# Reading a nanobody interface with SycN

Our target was SycN, a type III secretion chaperone from Bradyrhizobium: MAQLSVMALRVIEAFAGNAGIVAQPAPDFSYGFEFAERGTLSIMAAEDGQRIIVCLSRRPRRSGIAVLKDLLDIAGYDPFSGSMVHAGLAIDGALALAIDMDEPRFDLQSLDEALSRLDELHRSLQ

Our starting binder was a 123-residue nanobody: EVQLVESGGGLVQPGGSLRLSCAASGFTLSNYGMSWVRQAPGKGLEWIGTIFINGSTYYNPSLKSLVTISRDNSKNTLYLQMNSLRAEDTATYYCAAYRQIFNFVDLSSSAYWGQGTTVTVSS

Computed backbone of the complex, before any changes:
Amino acid sequence: MAQLSVMALRVIEAFAGNAGIVAQPAPDFSYGFEFAERGTLSIMAAEDGQRIIVCLSRRPRRSGIAVLKDLLDIAGYDPFSGSMVHAGLAIDGALALAIDMDEPRFDLQSLDEALSRLDELHRSLQ
Amino acid sequence: EVQLVESGGGLVQPGGSLRLSCAASGFTLSNYGMSWVRQAPGKGLEWIGTIFINGSTYYNPSLKSLVTISRDNSKNTLYLQMNSLRAEDTATYYCAAYRQIFNFVDLSSSAYWGQGTTVTVSS
């Protein structure tokens, strides 16, 4: 099971510090942050140990099959972020959008940009 | 070699019930998010529901009262129970295994798919 590197953890701690919160790991070594409007941000190492997954999960305002179709239409290469966007379903029925990126590219700027882009994509589903 | 094989399809009368099976080989299906998806003739794919690694389920709201997804880990088999079948439920039914990342199933990932089993609802 892959764990976040020391360098990735420093980025996460700086992000948490800028938000005024303490970063706490989950039992699976991911890090989660709850935002009032944006939803739940989760950061974790990919299975290959070479990539970082940044996921934003958010409960949809709309329900039904149309939201799932729109979600899947978002998935794929996103030229605005330069990354592949993954789309999925969380256990509690929240919609999940995730960007994975090579670990050397993971820094505060890329994390902030990923969060902002994922928030934009979630808003397009409203 | 990874394989998913659906079975249990066939002709059924309106109002009837049917249980479909999806047998996995070459991998342990309880390590994946598993979905049932159907395609009616001439239509696109319609997602039915997903069972997560922890066993919880989430269904297409329009089908929730009509279907139940379960699995038997000892047989490495996924099931779809369908009740109160209607002509509009005529379709080819597929199971799919998706990567699950923590608490979410990546529905956009390359999944393992079965070849499908056909259900025809007709009097």

The site centred on a target strand running from His86 to Ala90, and the loop after it. The nanobody's third binding loop, CDR3, lay alongside, pairing backbone to backbone through its Asn103, Val105, Leu107 and Ser108. Its CDR2 covered target residues around Leu89, and its framework Trp47 reached the target's helical Ile65 and Leu68.

Numbering here is sequential along each chain, not by antibody convention. All structures and binding outcomes were computed, and none was measured. Each round edited the best design so far, which I'll call the incumbent.

## CDR3 along the target strand

We began with binder Val105 to Leu, and the prediction gave reason to expect weaker binding. The valine had made a backbone hydrogen bond with target Leu89, whereas the variant could not be placed reliably. Valine favours extended strands, so leucine may have suited this pairing less well.

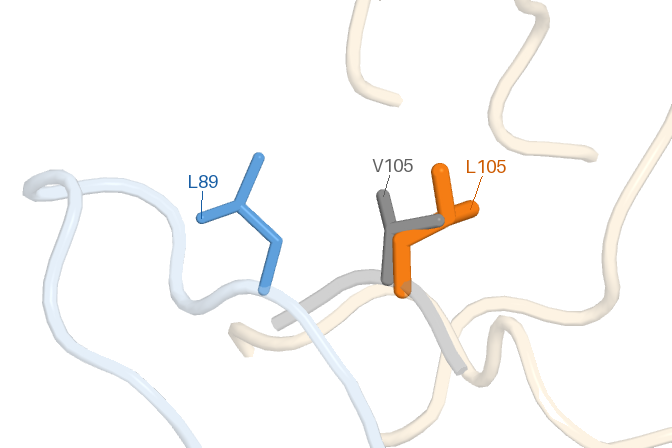
Binder Val105 to Leu beside target Leu89, with the old side chain gray, the new one orange and the target blue. These views use one predicted model apiece and draw its polar contacts as dashes; the text follows the consensus of the predictions, so the two can differ.

After round two, binder Thr50 to Tyr and Phe102 to His, the modelled interface was plausibly about as stable as before. The histidine kept phenylalanine's packing against target Asp28 and Met44 and added a hydrogen bond to that aspartate. The threonine had grazed target Leu89, while the tyrosine found no lasting partner. Despite the new bond, neither edit was kept.

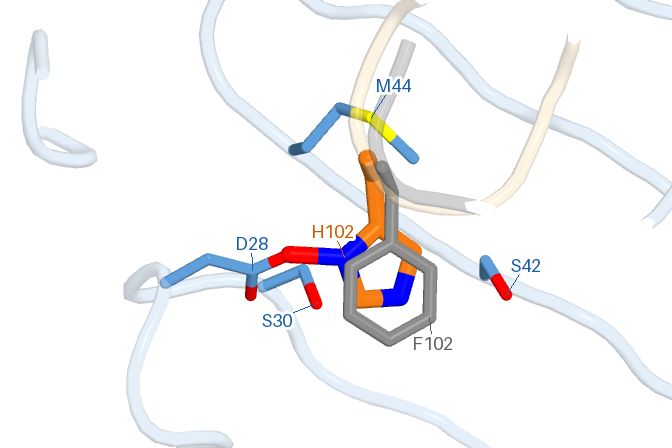
Binder Phe102 to His, with target Asp28, Ser30, Ser42 and Met44.

Round three checked binder Asn103 to Tyr computationally, and it looked like a downgrade. The asparagine had rested against target Ile91 and bonded to it through the backbone. With tyrosine, no dependable binding arrangement emerged, perhaps because the ring was too bulky there.

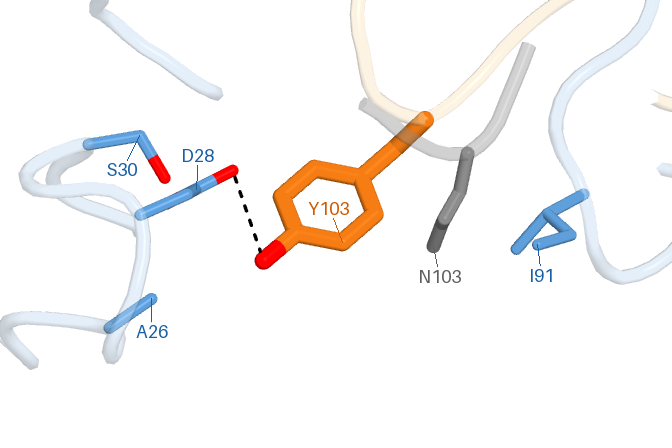
Binder Asn103 to Tyr, with target Ala26, Asp28, Ser30 and Ile91.

With binder Phe102 to Trp in round four, the incumbent was predicted to be roughly matched. The larger ring still lay against target Asp28 and Met44 and also reached Met1, but that contact brought no evident benefit. The starting design stayed.

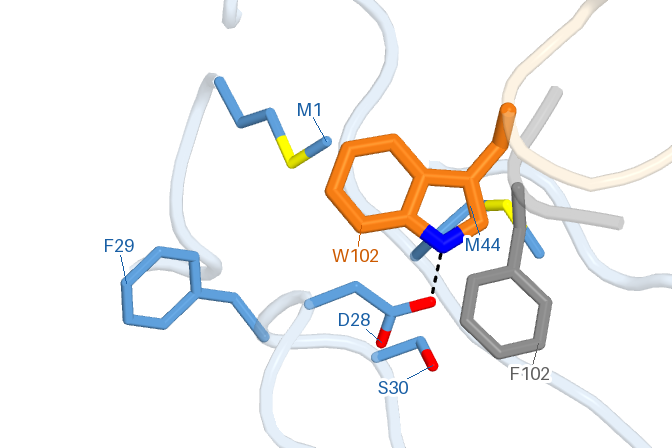
Binder Phe102 to Trp, with target Met1, Asp28, Phe29, Ser30 and Met44.

## The sheet face and neighbouring CDR3 positions

Round five's variant, binder Phe104 to Trp, looked like a better binder in the prediction and became the incumbent. Phenylalanine had covered target Cys55, Gly88, Ala90 and Ala96; tryptophan retained these and extended to His86 and Ala98. Small residues on this sheet face probably left a hollow that the larger ring filled more fully.

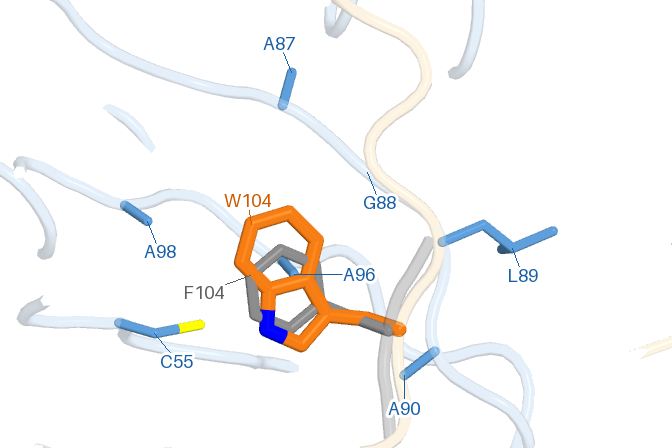
Binder Phe104 to Trp, with target residues including Cys55, Gly88, Ala90, Ala96 and Ala98.

Round six combined binder Phe102 to Met with Asp106 to Gly, and there was reason to expect far weaker binding. In the incumbent, the phenylalanine touched target Ser30 and Met44, and the aspartate hydrogen-bonded to target His86. The variant had no trustworthy placement. Losing that bond and loosening the backbone could explain this, though the edits were not separated.

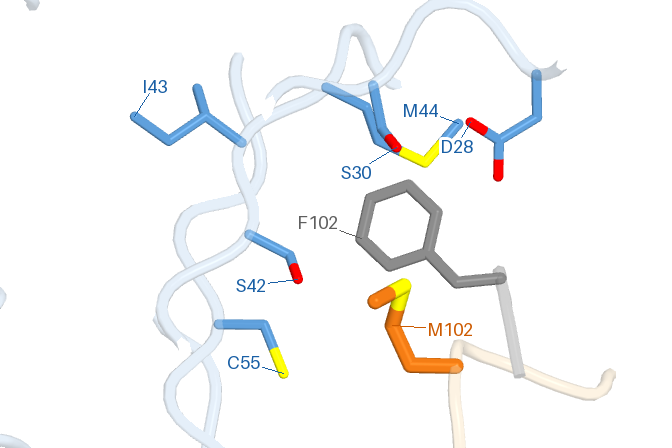
Binder Phe102 to Met, overlaid on the earlier design's pose, near target Asp28, Ser30 and Met44.

After binder Trp104 to Met in round seven, the computed interface was plausibly less stable. Methionine touched target His86, Ala87 and Ala96 but gave up Cys55, Gly88, Ala90 and Ala98. A flexible hydrophobic chain apparently could not replace a broad, flat ring.

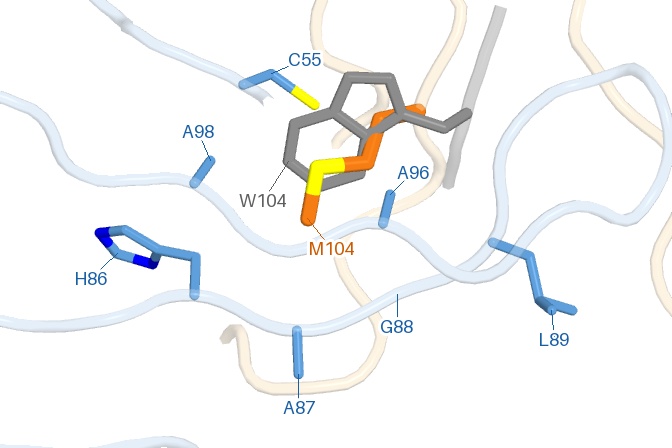
Binder Trp104 to Met, with target residues including Cys55, His86, Ala87 and Ala96.

Round eight checked binder Trp104 to Asn with Ser108 to Leu, and the prediction was a large downgrade. The tryptophan had covered the sheet face and the serine had hydrogen-bonded to target Ala87; the variant could not be positioned with confidence. A small polar residue probably suited the hollow poorly, but the leucine may have contributed.

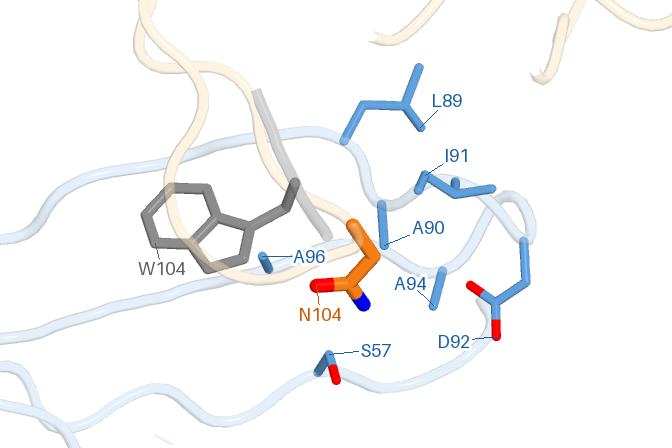
Binder Trp104 to Asn, overlaid on the earlier design's pose, near target Leu89, Ala90, Ile91 and Ala96.

With binder Phe102 to Gly and Ser110 to Pro in round nine, the incumbent was predicted to be outperformed, and both edits were carried forward. Glycine gave up the ring's packing and only brushed target Asp28 and Met44. Binder position 110 had no steady contact before or after, while binder Asp106 gained packing against target His86. These contacts hardly explained the gain; either edit may have helped the loop's shape.

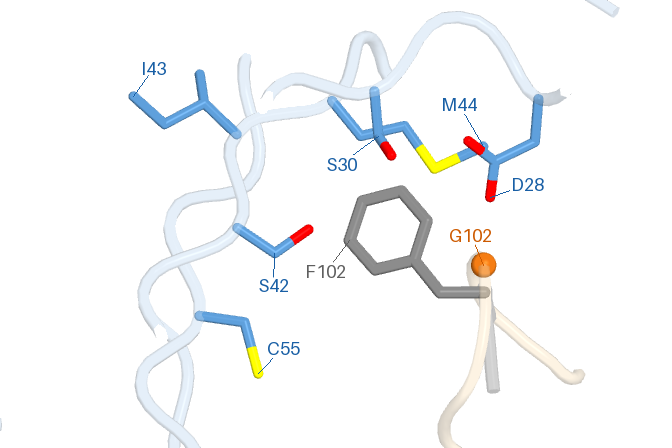
Binder Phe102 to Gly, with target residues including Asp28, Ser30 and Met44.

## Around target His86 and Leu89

Round ten's variant, binder Asn103 to Val with Asp106 to Leu, looked like a far worse binder in the model. Valine preserved the contacts with target Ile91. Leucine lay against target His86 and Ala98 but lost aspartate's hydrogen bond. Although binder Ser109 now bonded to that histidine, contacts with target Ile53 and Ile65 fell away. I suspected the missing aspartate, without proof.

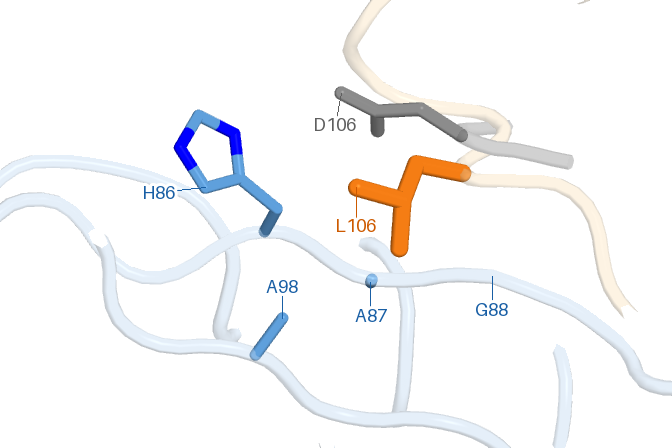
Binder Asp106 to Leu, with target His86, Ala87, Gly88 and Ala98.

Round eleven paired binder Val105 to Ile with Ser109 to Pro, and there was reason to expect weaker binding. Isoleucine kept the backbone bond to target Leu89 and added packing, while proline lost serine's light touch on target His86. Next door, binder Ser108 lost its backbone pairing with target Ala87, suggesting that proline may have distorted this stretch.

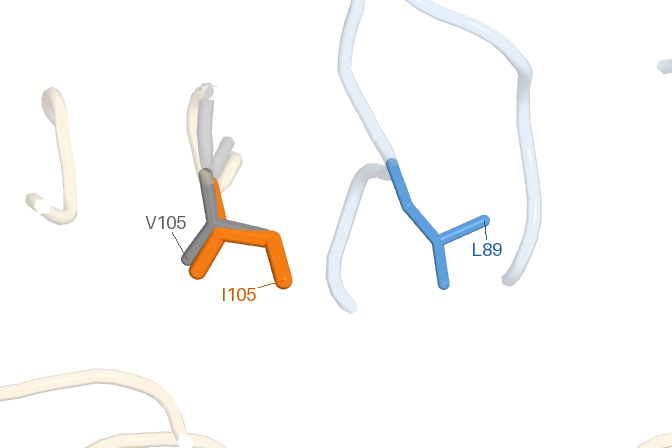
Binder Val105 to Ile beside target Leu89.

After round twelve, binder Tyr58 to Asp and Asp106 to Leu, the predicted interface was plausibly far less stable. Tyrosine had leaned on target Leu89, Asp92 and Gly93, a region its short replacement scarcely reached. The new negative charge may also have been unwelcome near target Asp92. Leucine again traded the hydrogen bond to target His86 for packing, and contacts with target Ile53 and Ile65 again disappeared.

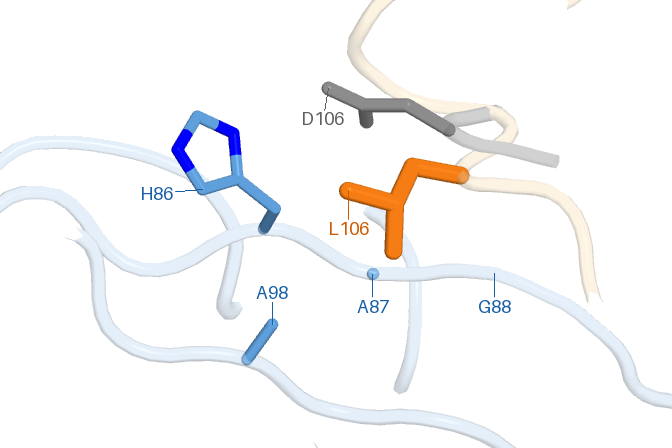
Binder Asp106 to Leu beside target His86, Ala87, Gly88 and Ala98.

## CDR2 and the patch around target Ile53

Round thirteen checked binder Phe52 to Arg computationally, and it looked like a severe downgrade. The ring had sat against target Leu89, Ala90 and Ile91, and the variant yielded no convincing complex. A charged side chain was probably a poor match for that nonpolar surface.

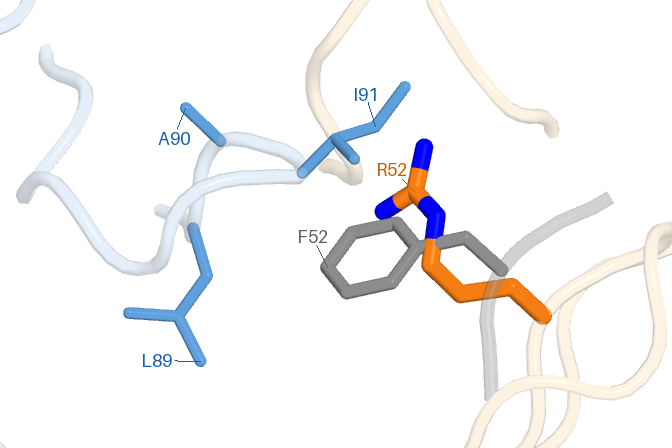
Binder Phe52 to Arg, with target Leu89, Ala90 and Ile91.

Against binder Ile101 to Leu with Trp104 to Val in round fourteen, the incumbent was predicted to remain the better binder. Leucine only skimmed target Ile53, where isoleucine had packed. Valine kept target Gly88, Ala90 and Ala96 but fell short of Cys55 and Ala98. Either loss could have mattered.

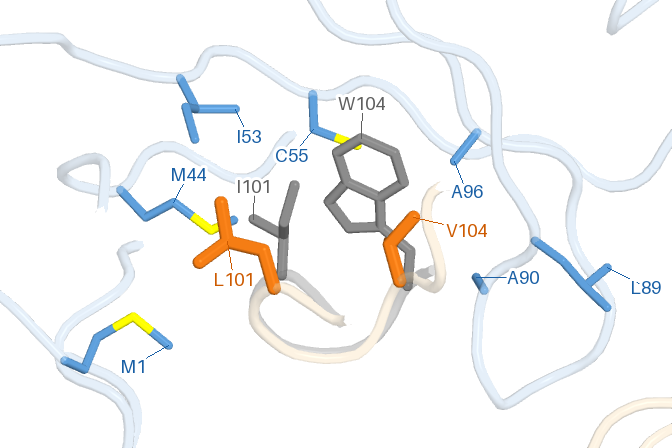
Binder Trp104 to Val and Ile101 to Leu, with target residues including Met44, Ile53, Cys55, Ala90 and Ala96.

Round fifteen's variant, binder Tyr58 to Arg with Ile101 to Val, looked like a better binder in the prediction, and both edits were kept. Arginine preserved the packing on target Leu89, Asp92 and Gly93 and added hydrogen bonds to the backbone of Ile91 and Asp92. Valine still met target Ile53. The new bonds offered a likely explanation, although neither edit was tried alone.

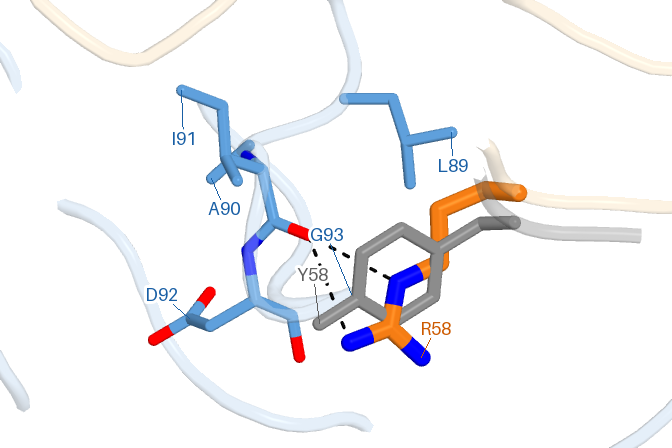
Binder Tyr58 to Arg, with target Leu89, Ala90, Ile91, Asp92 and Gly93.

## The whole interface

The best design carried Tyr58 to Arg, Ile101 to Val, Phe102 to Gly, Phe104 to Trp and Ser110 to Pro. It ranked far above the start, with a confidently predicted interface.

Its sequence was: EVQLVESGGGLVQPGGSLRLSCAASGFTLSNYGMSWVRQAPGKGLEWIGTIFINGSTRYNPSLKSLVTISRDNSKNTLYLQMNSLRAEDTATYYCAAYRQVGNWVDLSSPAYWGQGTTVTVSS

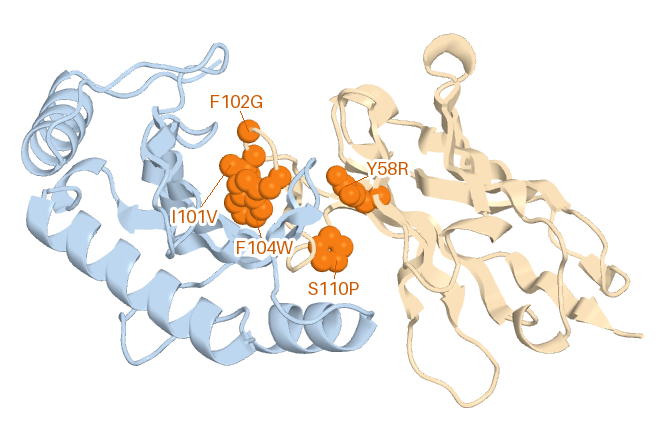
The final complex, with the target pale blue, the binder pale orange and side chains that differ from the start as orange spheres.

So what did this target want? The predictions favoured a binder whose Asn103, Val105, Leu107 and Ser108 paired with the target backbone at Ile91, Leu89 and Ala87. They favoured a broad aromatic, tryptophan, at binder position 104, and designs retaining Asp106 opposite target His86. Around that core, the preferred binder had aromatic Trp47 and Phe52 on nonpolar surfaces, a beta-branched residue at 101 against target Ile53, and a long hydrogen-bond donor at 58 reaching the target loop. Binder position 102 needed no large side chain, at least alongside Pro110.

On the binder, the predictions argued against shrinking 104, or placing arginine at 52, tyrosine at 103 or leucine at 105. More tentatively, since these edits came in pairs, they discouraged removing Asp106, putting an acid at 58, or setting proline at 109, right beside the paired backbone.